The target is the bacterial crossover junction endodeoxyribonuclease RuvC.

Target sequence: MIILGIDPGSVITGYGVITKQGRHCKLIECGAIRTKSGQALPDRLKQIYDGLCQVIDTHKPEQVAIESMFAGRYPKAALTLGHARGVALLAVANRDLPVSEYAPREVKMAVVGVGAASKEQVQYMVRAILKLPRVPKPADAADAVAIALCHTQRTLGRI

Starting nanobody, numbered sequentially along the chain: EVQLQASGGGLVQAGGSLRLSCAASGRISDDYEMAWFRQAPGKEREFVTAIRWSDGSTSYTDSVKGRFTISRDNAKNTVYLEMNSLKPEDTAVYYCATVENYYGVIIRIAATYEYWGQGTQVTVSS

Structure prediction before any mutation:
Amino acid sequence: MIILGIDPGSVITGYGVITKQGRHCKLIECGAIRTKSGQALPDRLKQIYDGLCQVIDTHKPEQVAIESMFAGRYPKAALTLGHARGVALLAVANRDLPVSEYAPREVKMAVVGVGAASKEQVQYMVRAILKLPRVPKPADAADAVAIALCHTQRTLGRI
Amino acid sequence: EVQLQASGGGLVQAGGSLRLSCAASGRISDDYEMAWFRQAPGKEREFVTAIRWSDGSTSYTDSVKGRFTISRDNAKNTVYLEMNSLKPEDTAVYYCATVENYYGVIIRIAATYEYWGQGTQVTVSS
């Protein structure tokens, strides 16, 4: 079972591709799709879309996990994140892949065991669970892997 | 900041060989991965091969396995791409690129790479 985790962002979008066989998860690839903040919004969105399509076409995931969006106190930030998230969902939908959404507290609970975990604790646990030599960088990549790991725990018995 | 300079492109007949090089000007640590990508006219930039600086592990796209070899010279901060048994479909602009990689697996997604060299044209005539 190949799972893609996506951490959407307008400047940096993280992806994490893992495989789960029984209890064992292994990292296939993770990274960050980068855009430049000075570029026009349509160009940045195209880069995110094209990069995620490349990830999907390269690794052929069977399921996709994405962090759910929470509309907070910063409407412009929420709109910007919504654009990035929208193109990510479109890339997935164009491949007819099932998508599951997870709240940040769900991801923290699944990976660390406490919903109030720090980002650093999540990133450290990603390294430990997957037996990586170092914490993945950039942080967006580690966060995307954590989302994928969360999915494996929430869908245990369906894989 | 890393600056990359690719060279060695040219015109070659099908079945021929060519050697590309990519020299890095700037600090390169063991945490970097160096890769070659290529872009044919009207196509997206595609992964060709990469080498991890720390341990020399390599990966190749299927279409070049057995024909292309990536290697490194740590002292010169340079990677090489030996291209043998060249085919017209290998015609492209070849780019070298690099990214910090802390995971122990090769990164194949162009959008992830941080620093890019100028391309060098490889043309394979039939």

All structures and binding effects described here came from computation rather than measurement.

## Candidate 1: position 102

Predicted affinity increased with p.Tyr102Asp in the binder's CDR3. The tyrosine had rested against Arg134 and Lys137 in a target loop, whereas the aspartate formed a salt bridge with Arg134, probably a better use of this basic patch. Binder Asp31 lost its own bridge to Arg134, and binder Tyr103 moved its hydrogen bond from the target's Lys137 backbone to that of Cys30. This design became the reference.

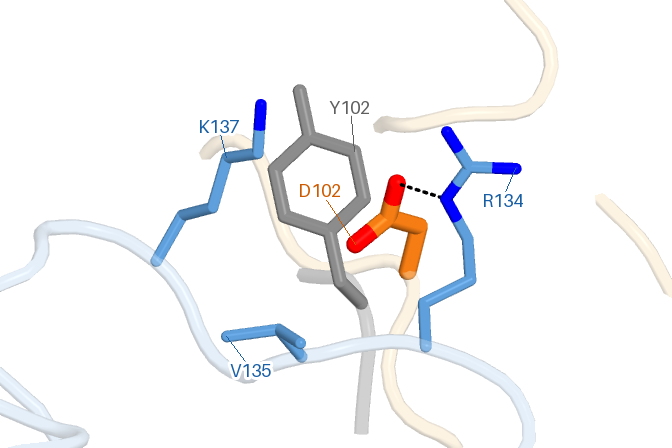
p.Tyr102Asp beside target Arg134, Val135 and Lys137, with the old side chain gray, the new one orange and target residues blue. Each close-up shows one of several predicted models, with close polar atoms joined by dashes; some don't hold up in repeat predictions, and the text doesn't count them.

## Candidate 2: position 111

The CDR3 substitution p.Ala111Val ranked lower than the reference. Alanine had touched target Ile33 and made a backbone hydrogen bond to Gln54 in the adjacent helix. Valine gave up both for contact with Gly51, while binder Thr112 switched from packing against target Tyr15 to hydrogen bonding with it. In these surroundings the branched side chain apparently did not settle well, and Ala111 stayed.

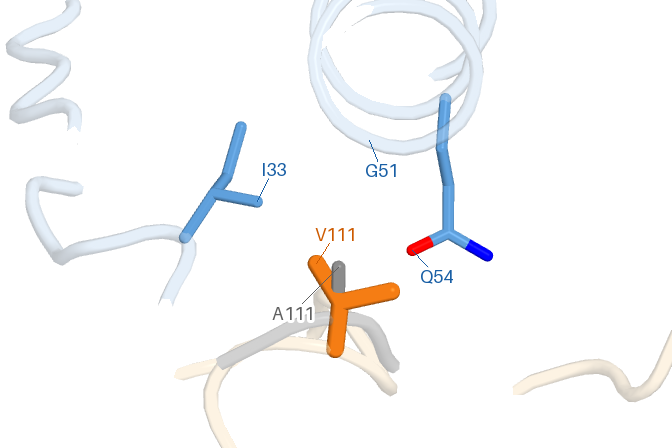
p.Ala111Val with target Ile33, Gly51 and Gln54.

## Candidate 3: position 105

With p.Val105Tyr, predicted affinity decreased sharply. This CDR3 valine had made a compact hydrophobic contact with Leu27 on a target strand. The variant could not be placed reliably, so it is only an inference that the ring was too large. Valine was retained.

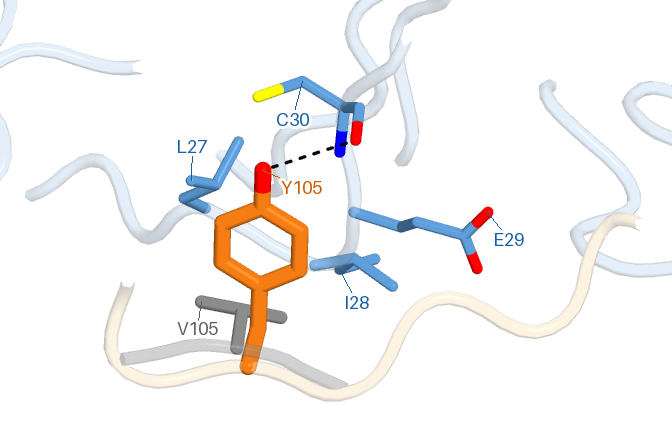
p.Val105Tyr near target Leu27, Ile28, Glu29 and Cys30.

## Candidate 4: positions 102, 105 and 107

The combination p.Asp102Glu/p.Val105Gln/p.Ile107Thr was predicted to diminish binding. Glu102 kept the salt bridge to target Arg134 but not the packing. Gln105 left target Leu27 for Ile28, with a backbone hydrogen bond, and Thr107 added a hydrogen bond to target Glu29.

Although binder Asp31 regained Arg134, binder Tyr103 and Arg108 lost their hydrogen bonds to target Cys30 and Glu29. The new polar contacts may not have repaid the disturbance along this strand, but no single substitution could be blamed. None was kept.

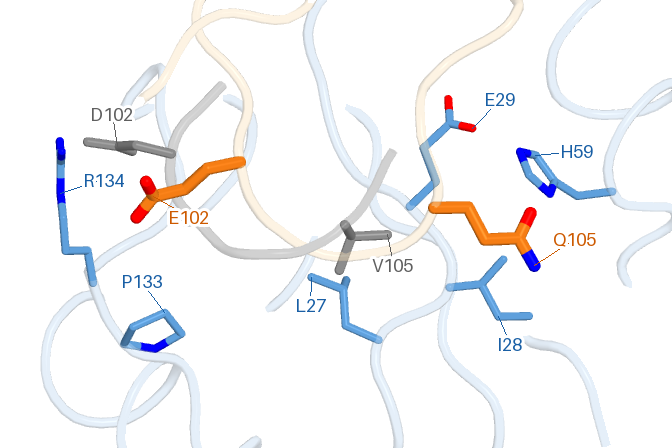
p.Asp102Glu/p.Val105Gln with target Leu27, Ile28, Glu29 and Arg134.

## Candidate 5: positions 103, 109 and 112

The candidate carrying p.Tyr103Val/p.Ile109Thr/p.Thr112Ala was expected to be a stronger binder. All three CDR3 side chains shrank. Val103 kept target Pro136 but released Leu27 and Cys30. Thr109 still lay against the target helix at Gln54 and Val55, left Tyr15 and Thr58, and hydrogen bonded to Glu29 through its side chain, where isoleucine had used its backbone. Ala112 retained target Tyr15 while losing Gly31 and Ala32.

Binder Ala111 also reached target Gly51, suggesting that the slimmer loop seated better, although the credit could not be divided. This became the reference.

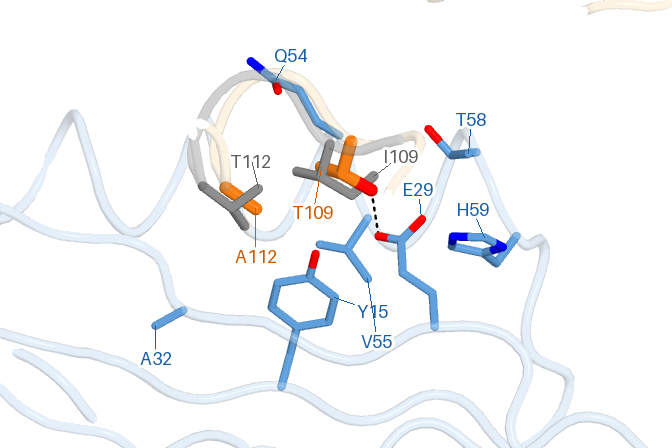
p.Ile109Thr/p.Thr112Ala among target Tyr15, Glu29, Ala32, Gln54 and Val55.

## Candidate 6: position 109

Introducing p.Thr109Arg caused a large decrease in predicted affinity. Threonine had linked the target's strand and helix, bonding to Glu29 while touching Gln54 and Val55. Arginine could in principle pair with that glutamate, but no dependable binding mode emerged, perhaps because it was too long for the space. Thr109 remained.

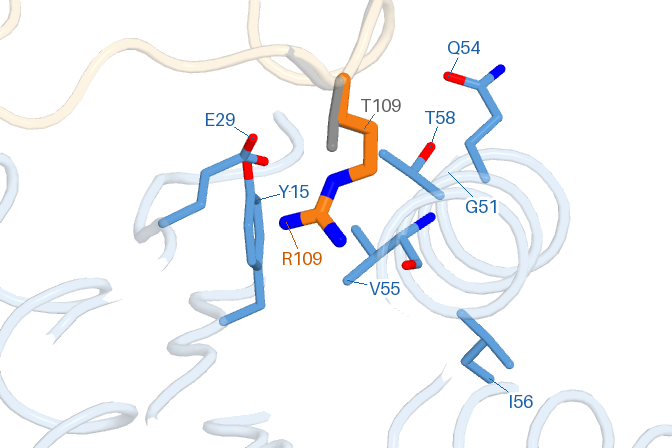
p.Thr109Arg laid onto the earlier design's pose, near target Tyr15, Glu29, Gln54 and Val55.

## Candidate 7: position 112

The p.Ala112Tyr variant ranked far lower. Alanine had sat directly against target Tyr15, and with tyrosine the complex could not be modelled convincingly. Since both alanine and threonine had been accommodated here, crowding was a plausible cause. The reference kept Ala112.

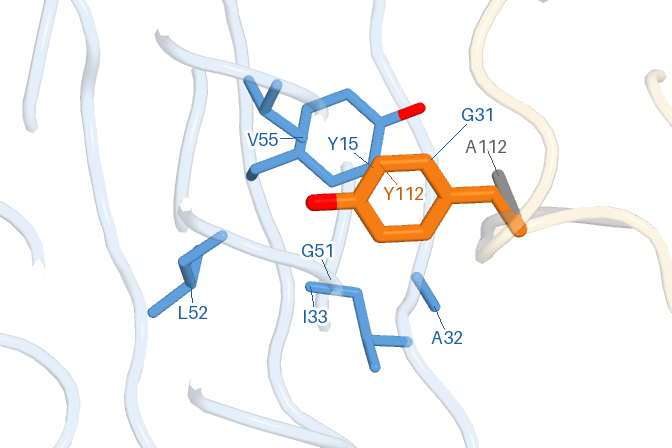
p.Ala112Tyr superposed on the earlier design's pose, with target Tyr15, Gly31, Ala32 and Ile33.

## Candidate 8: position 108

Predicted affinity was essentially unchanged by p.Arg108Lys. Both residues hydrogen bonded to target Glu29 through the binder's CDR3 backbone, so exchanging one basic side chain for another left the contact intact. The substitution was not adopted.

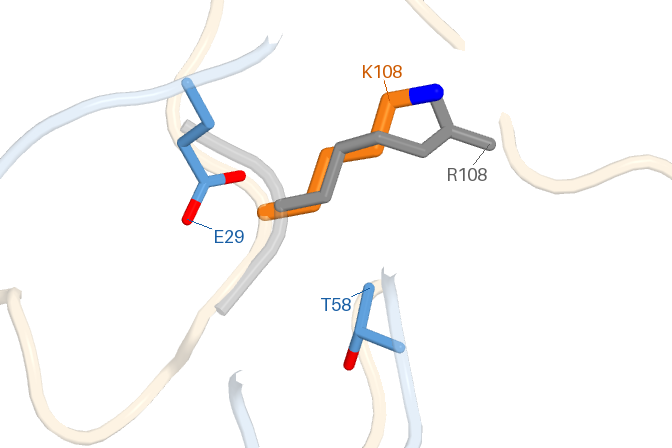
p.Arg108Lys beside target Glu29 and Thr58.

## Candidate 9: position 107

With p.Ile107Lys, the design ranked about level with the reference. Lysine lay against target Glu29 as isoleucine had, without forming a salt bridge, and added a hydrogen bond to the Cys30 backbone. Binder Asp102 gained contacts with target Arg134 and Lys137, but binder Arg52 in CDR2 came close to the like-charged Arg134. These effects may have cancelled, and Ile107 stayed.

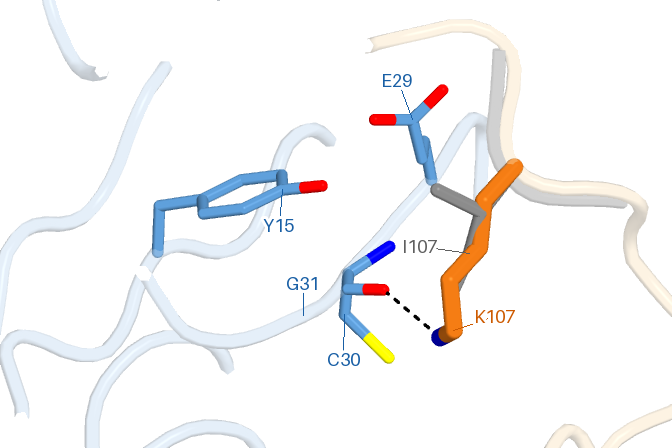
p.Ile107Lys with target Tyr15, Glu29, Cys30 and Gly31.

## Candidate 10: positions 105, 110 and 112

Together, p.Val105Arg/p.Ala110Leu/p.Ala112Trp were predicted to diminish binding severely. Binder Val105 and Ala112 had contacted target Leu27 and Tyr15, while Ala110 had only grazed Gln54. Every replacement was larger, and no trustworthy pose resulted. This echoed the single tyrosine substitutions at 105 and 112 but revealed little about Leu110 itself. All three were discarded.

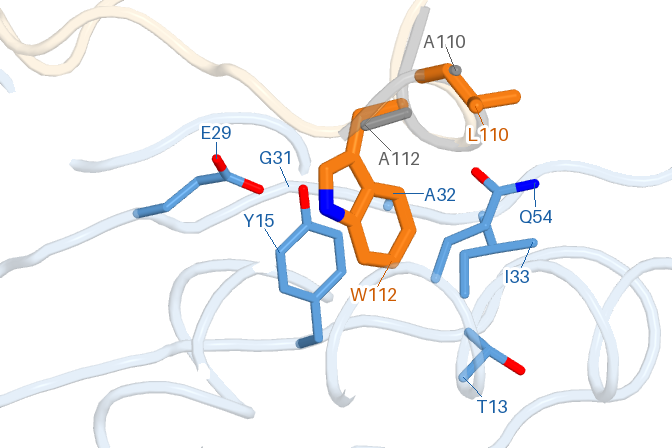
p.Ala110Leu/p.Ala112Trp laid onto the earlier design's pose, near target Tyr15, Ile33 and Gln54.

## Candidate 11: positions 102, 103 and 109

The p.Asp102Tyr/p.Val103Tyr/p.Thr109Gly variant was expected to be a much weaker binder. It removed the side chains that had paired with target Arg134, touched Pro136 and joined Glu29 to the helix, and its placement was uncertain. Both tyrosines had been accommodated in the starting design, which cast some suspicion on the flexible Gly109, though glycine was not tested alone. The reference stood.

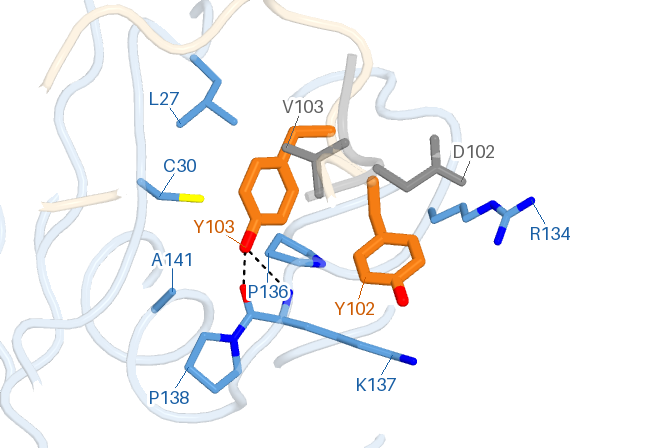
p.Asp102Tyr/p.Val103Tyr with target Leu27, Cys30, Arg134, Pro136 and Lys137.

## Candidate 12: position 108

The substitution p.Arg108Gln made no appreciable difference to predicted binding. The backbone hydrogen bond to target Glu29 persisted, and binder Asp31 recovered its salt bridge with target Arg134. As with lysine, the main chain seemed to do the work, and even the positive charge appeared dispensable. Arg108 was left in place.

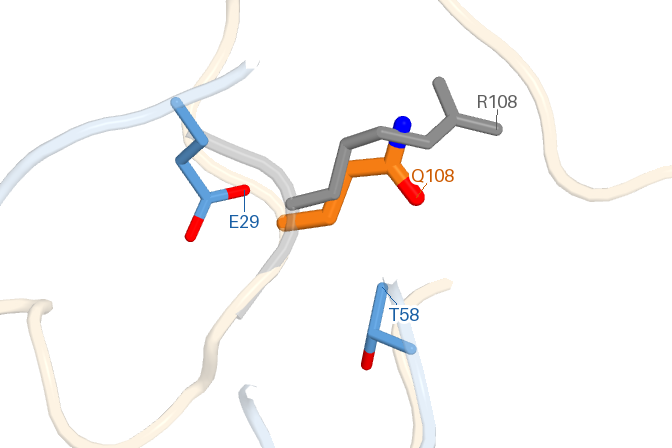
p.Arg108Gln beside target Glu29 and Thr58.

## Candidate 13: position 104

A steep decrease in predicted affinity followed p.Gly104Tyr. This CDR3 glycine had scarcely reached target Pro133, whereas tyrosine packed against it, and binder Val103 and Val105 picked up target Leu27 and Ile28. These added contacts did not explain the result. The loop may have needed a backbone shape that glycine adopts more easily, and Gly104 was kept.

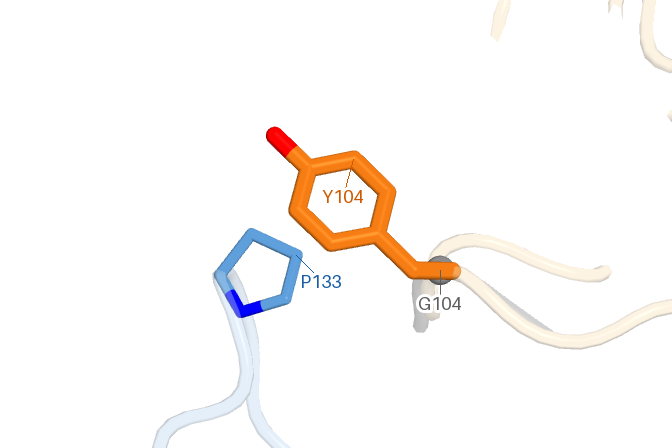
p.Gly104Tyr next to target Pro133.

## Candidate 14: position 100

Making p.Glu100Tyr left the ranking much as it was. The CDR3 glutamate's salt bridge with target Lys137 gave way to tyrosine packing against the same lysine, and binder Glu114 gained a salt bridge with target Arg34. The exchange was apparently an even one, and Glu100 remained.

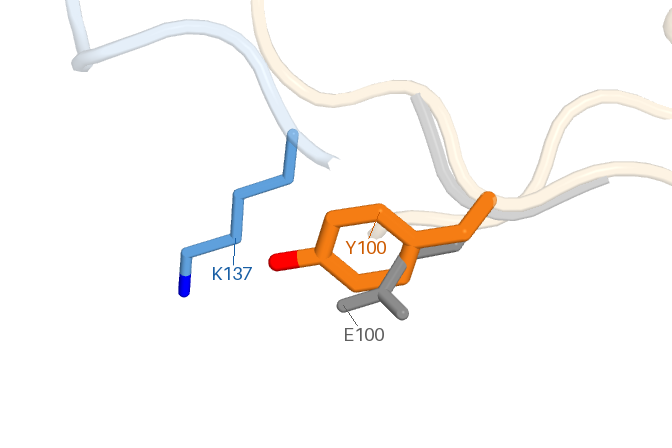
p.Glu100Tyr next to target Lys137.

## Candidate 15: position 106

For p.Ile106Asn, predicted affinity decreased greatly. The isoleucine had only brushed target Ile28 and Glu29, yet the variant had no reliable pose. Such light contact could hardly account for the loss, so the hydrophobic side chain may have supported CDR3 itself. Ile106 was retained.

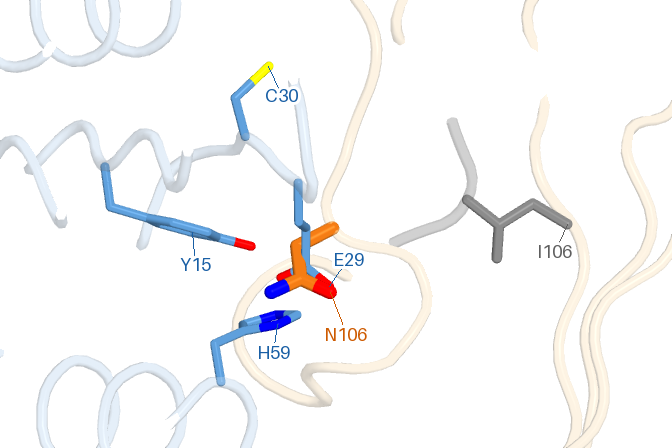
p.Ile106Asn superposed on the earlier design's pose, with target Tyr15, Glu29, Cys30 and His59.

## Candidate 16: position 111

On the current reference, p.Ala111Val was predicted to boost binding. Valine preserved alanine's contact with target Gly51 and its backbone hydrogen bond to Gln54, and added hydrophobic packing against Ile33. Binder Asp31 formed salt bridges with target Arg134 and Lys137, although binder Arg52 drew near Arg134.

The same substitution had ranked lower in candidate 2, before positions 103, 109 and 112 were made smaller. That trimming probably let valine fit without sacrificing the hydrogen bond. It was carried forward.

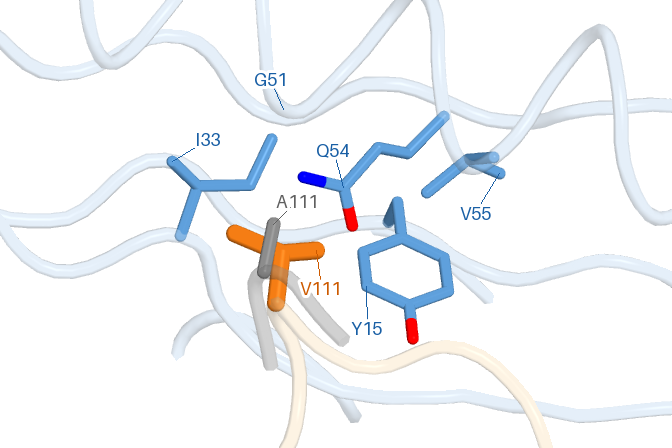
p.Ala111Val among target Tyr15, Ile33, Gly51, Gln54 and Val55.

## The resulting design

Candidate 16 was the best overall. It carried p.Tyr102Asp/p.Tyr103Val/p.Ile109Thr/p.Ala111Val/p.Thr112Ala, had a confidently modelled interface and ranked far higher than the starting nanobody.

Final sequence: EVQLQASGGGLVQAGGSLRLSCAASGRISDDYEMAWFRQAPGKEREFVTAIRWSDGSTSYTDSVKGRFTISRDNAKNTVYLEMNSLKPEDTAVYYCATVENDVGVIIRTAVAYEYWGQGTQVTVSS

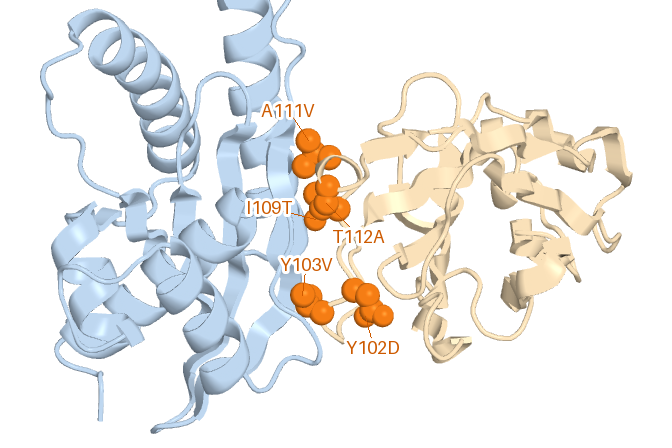
The whole final complex, with the target pale blue, the binder pale orange and side chains that differ from the start as orange spheres.

## What the predictions favored

CDR3 carried most of the interface. Facing the target's basic loop, the predictions favored aspartate at binder position 102 to pair with Arg134, supported by Asp31 from CDR1. Position 100 accepted either glutamate or tyrosine against target Lys137.

Along the target's strands and helix, compact side chains were preferred. In the final model, binder Val103 met target Leu27, Leu132 and Pro136, and Val105 met Leu27. Binder Thr109 hydrogen bonded to target Glu29 and His59 while resting on Gln54 and Val55, and Ala112 lay against Tyr15. Valine at 111, touching target Ile33 and Gly51, was favored only after the loop had been slimmed. Binder positions 107 and 108 were more permissive, with 108 holding target Glu29 through its backbone.

The predictions argued against large side chains at 105 and 112, arginine at 109, tyrosine in place of Gly104 and asparagine in place of Ile106, even though those last two native residues made little contact with RuvC.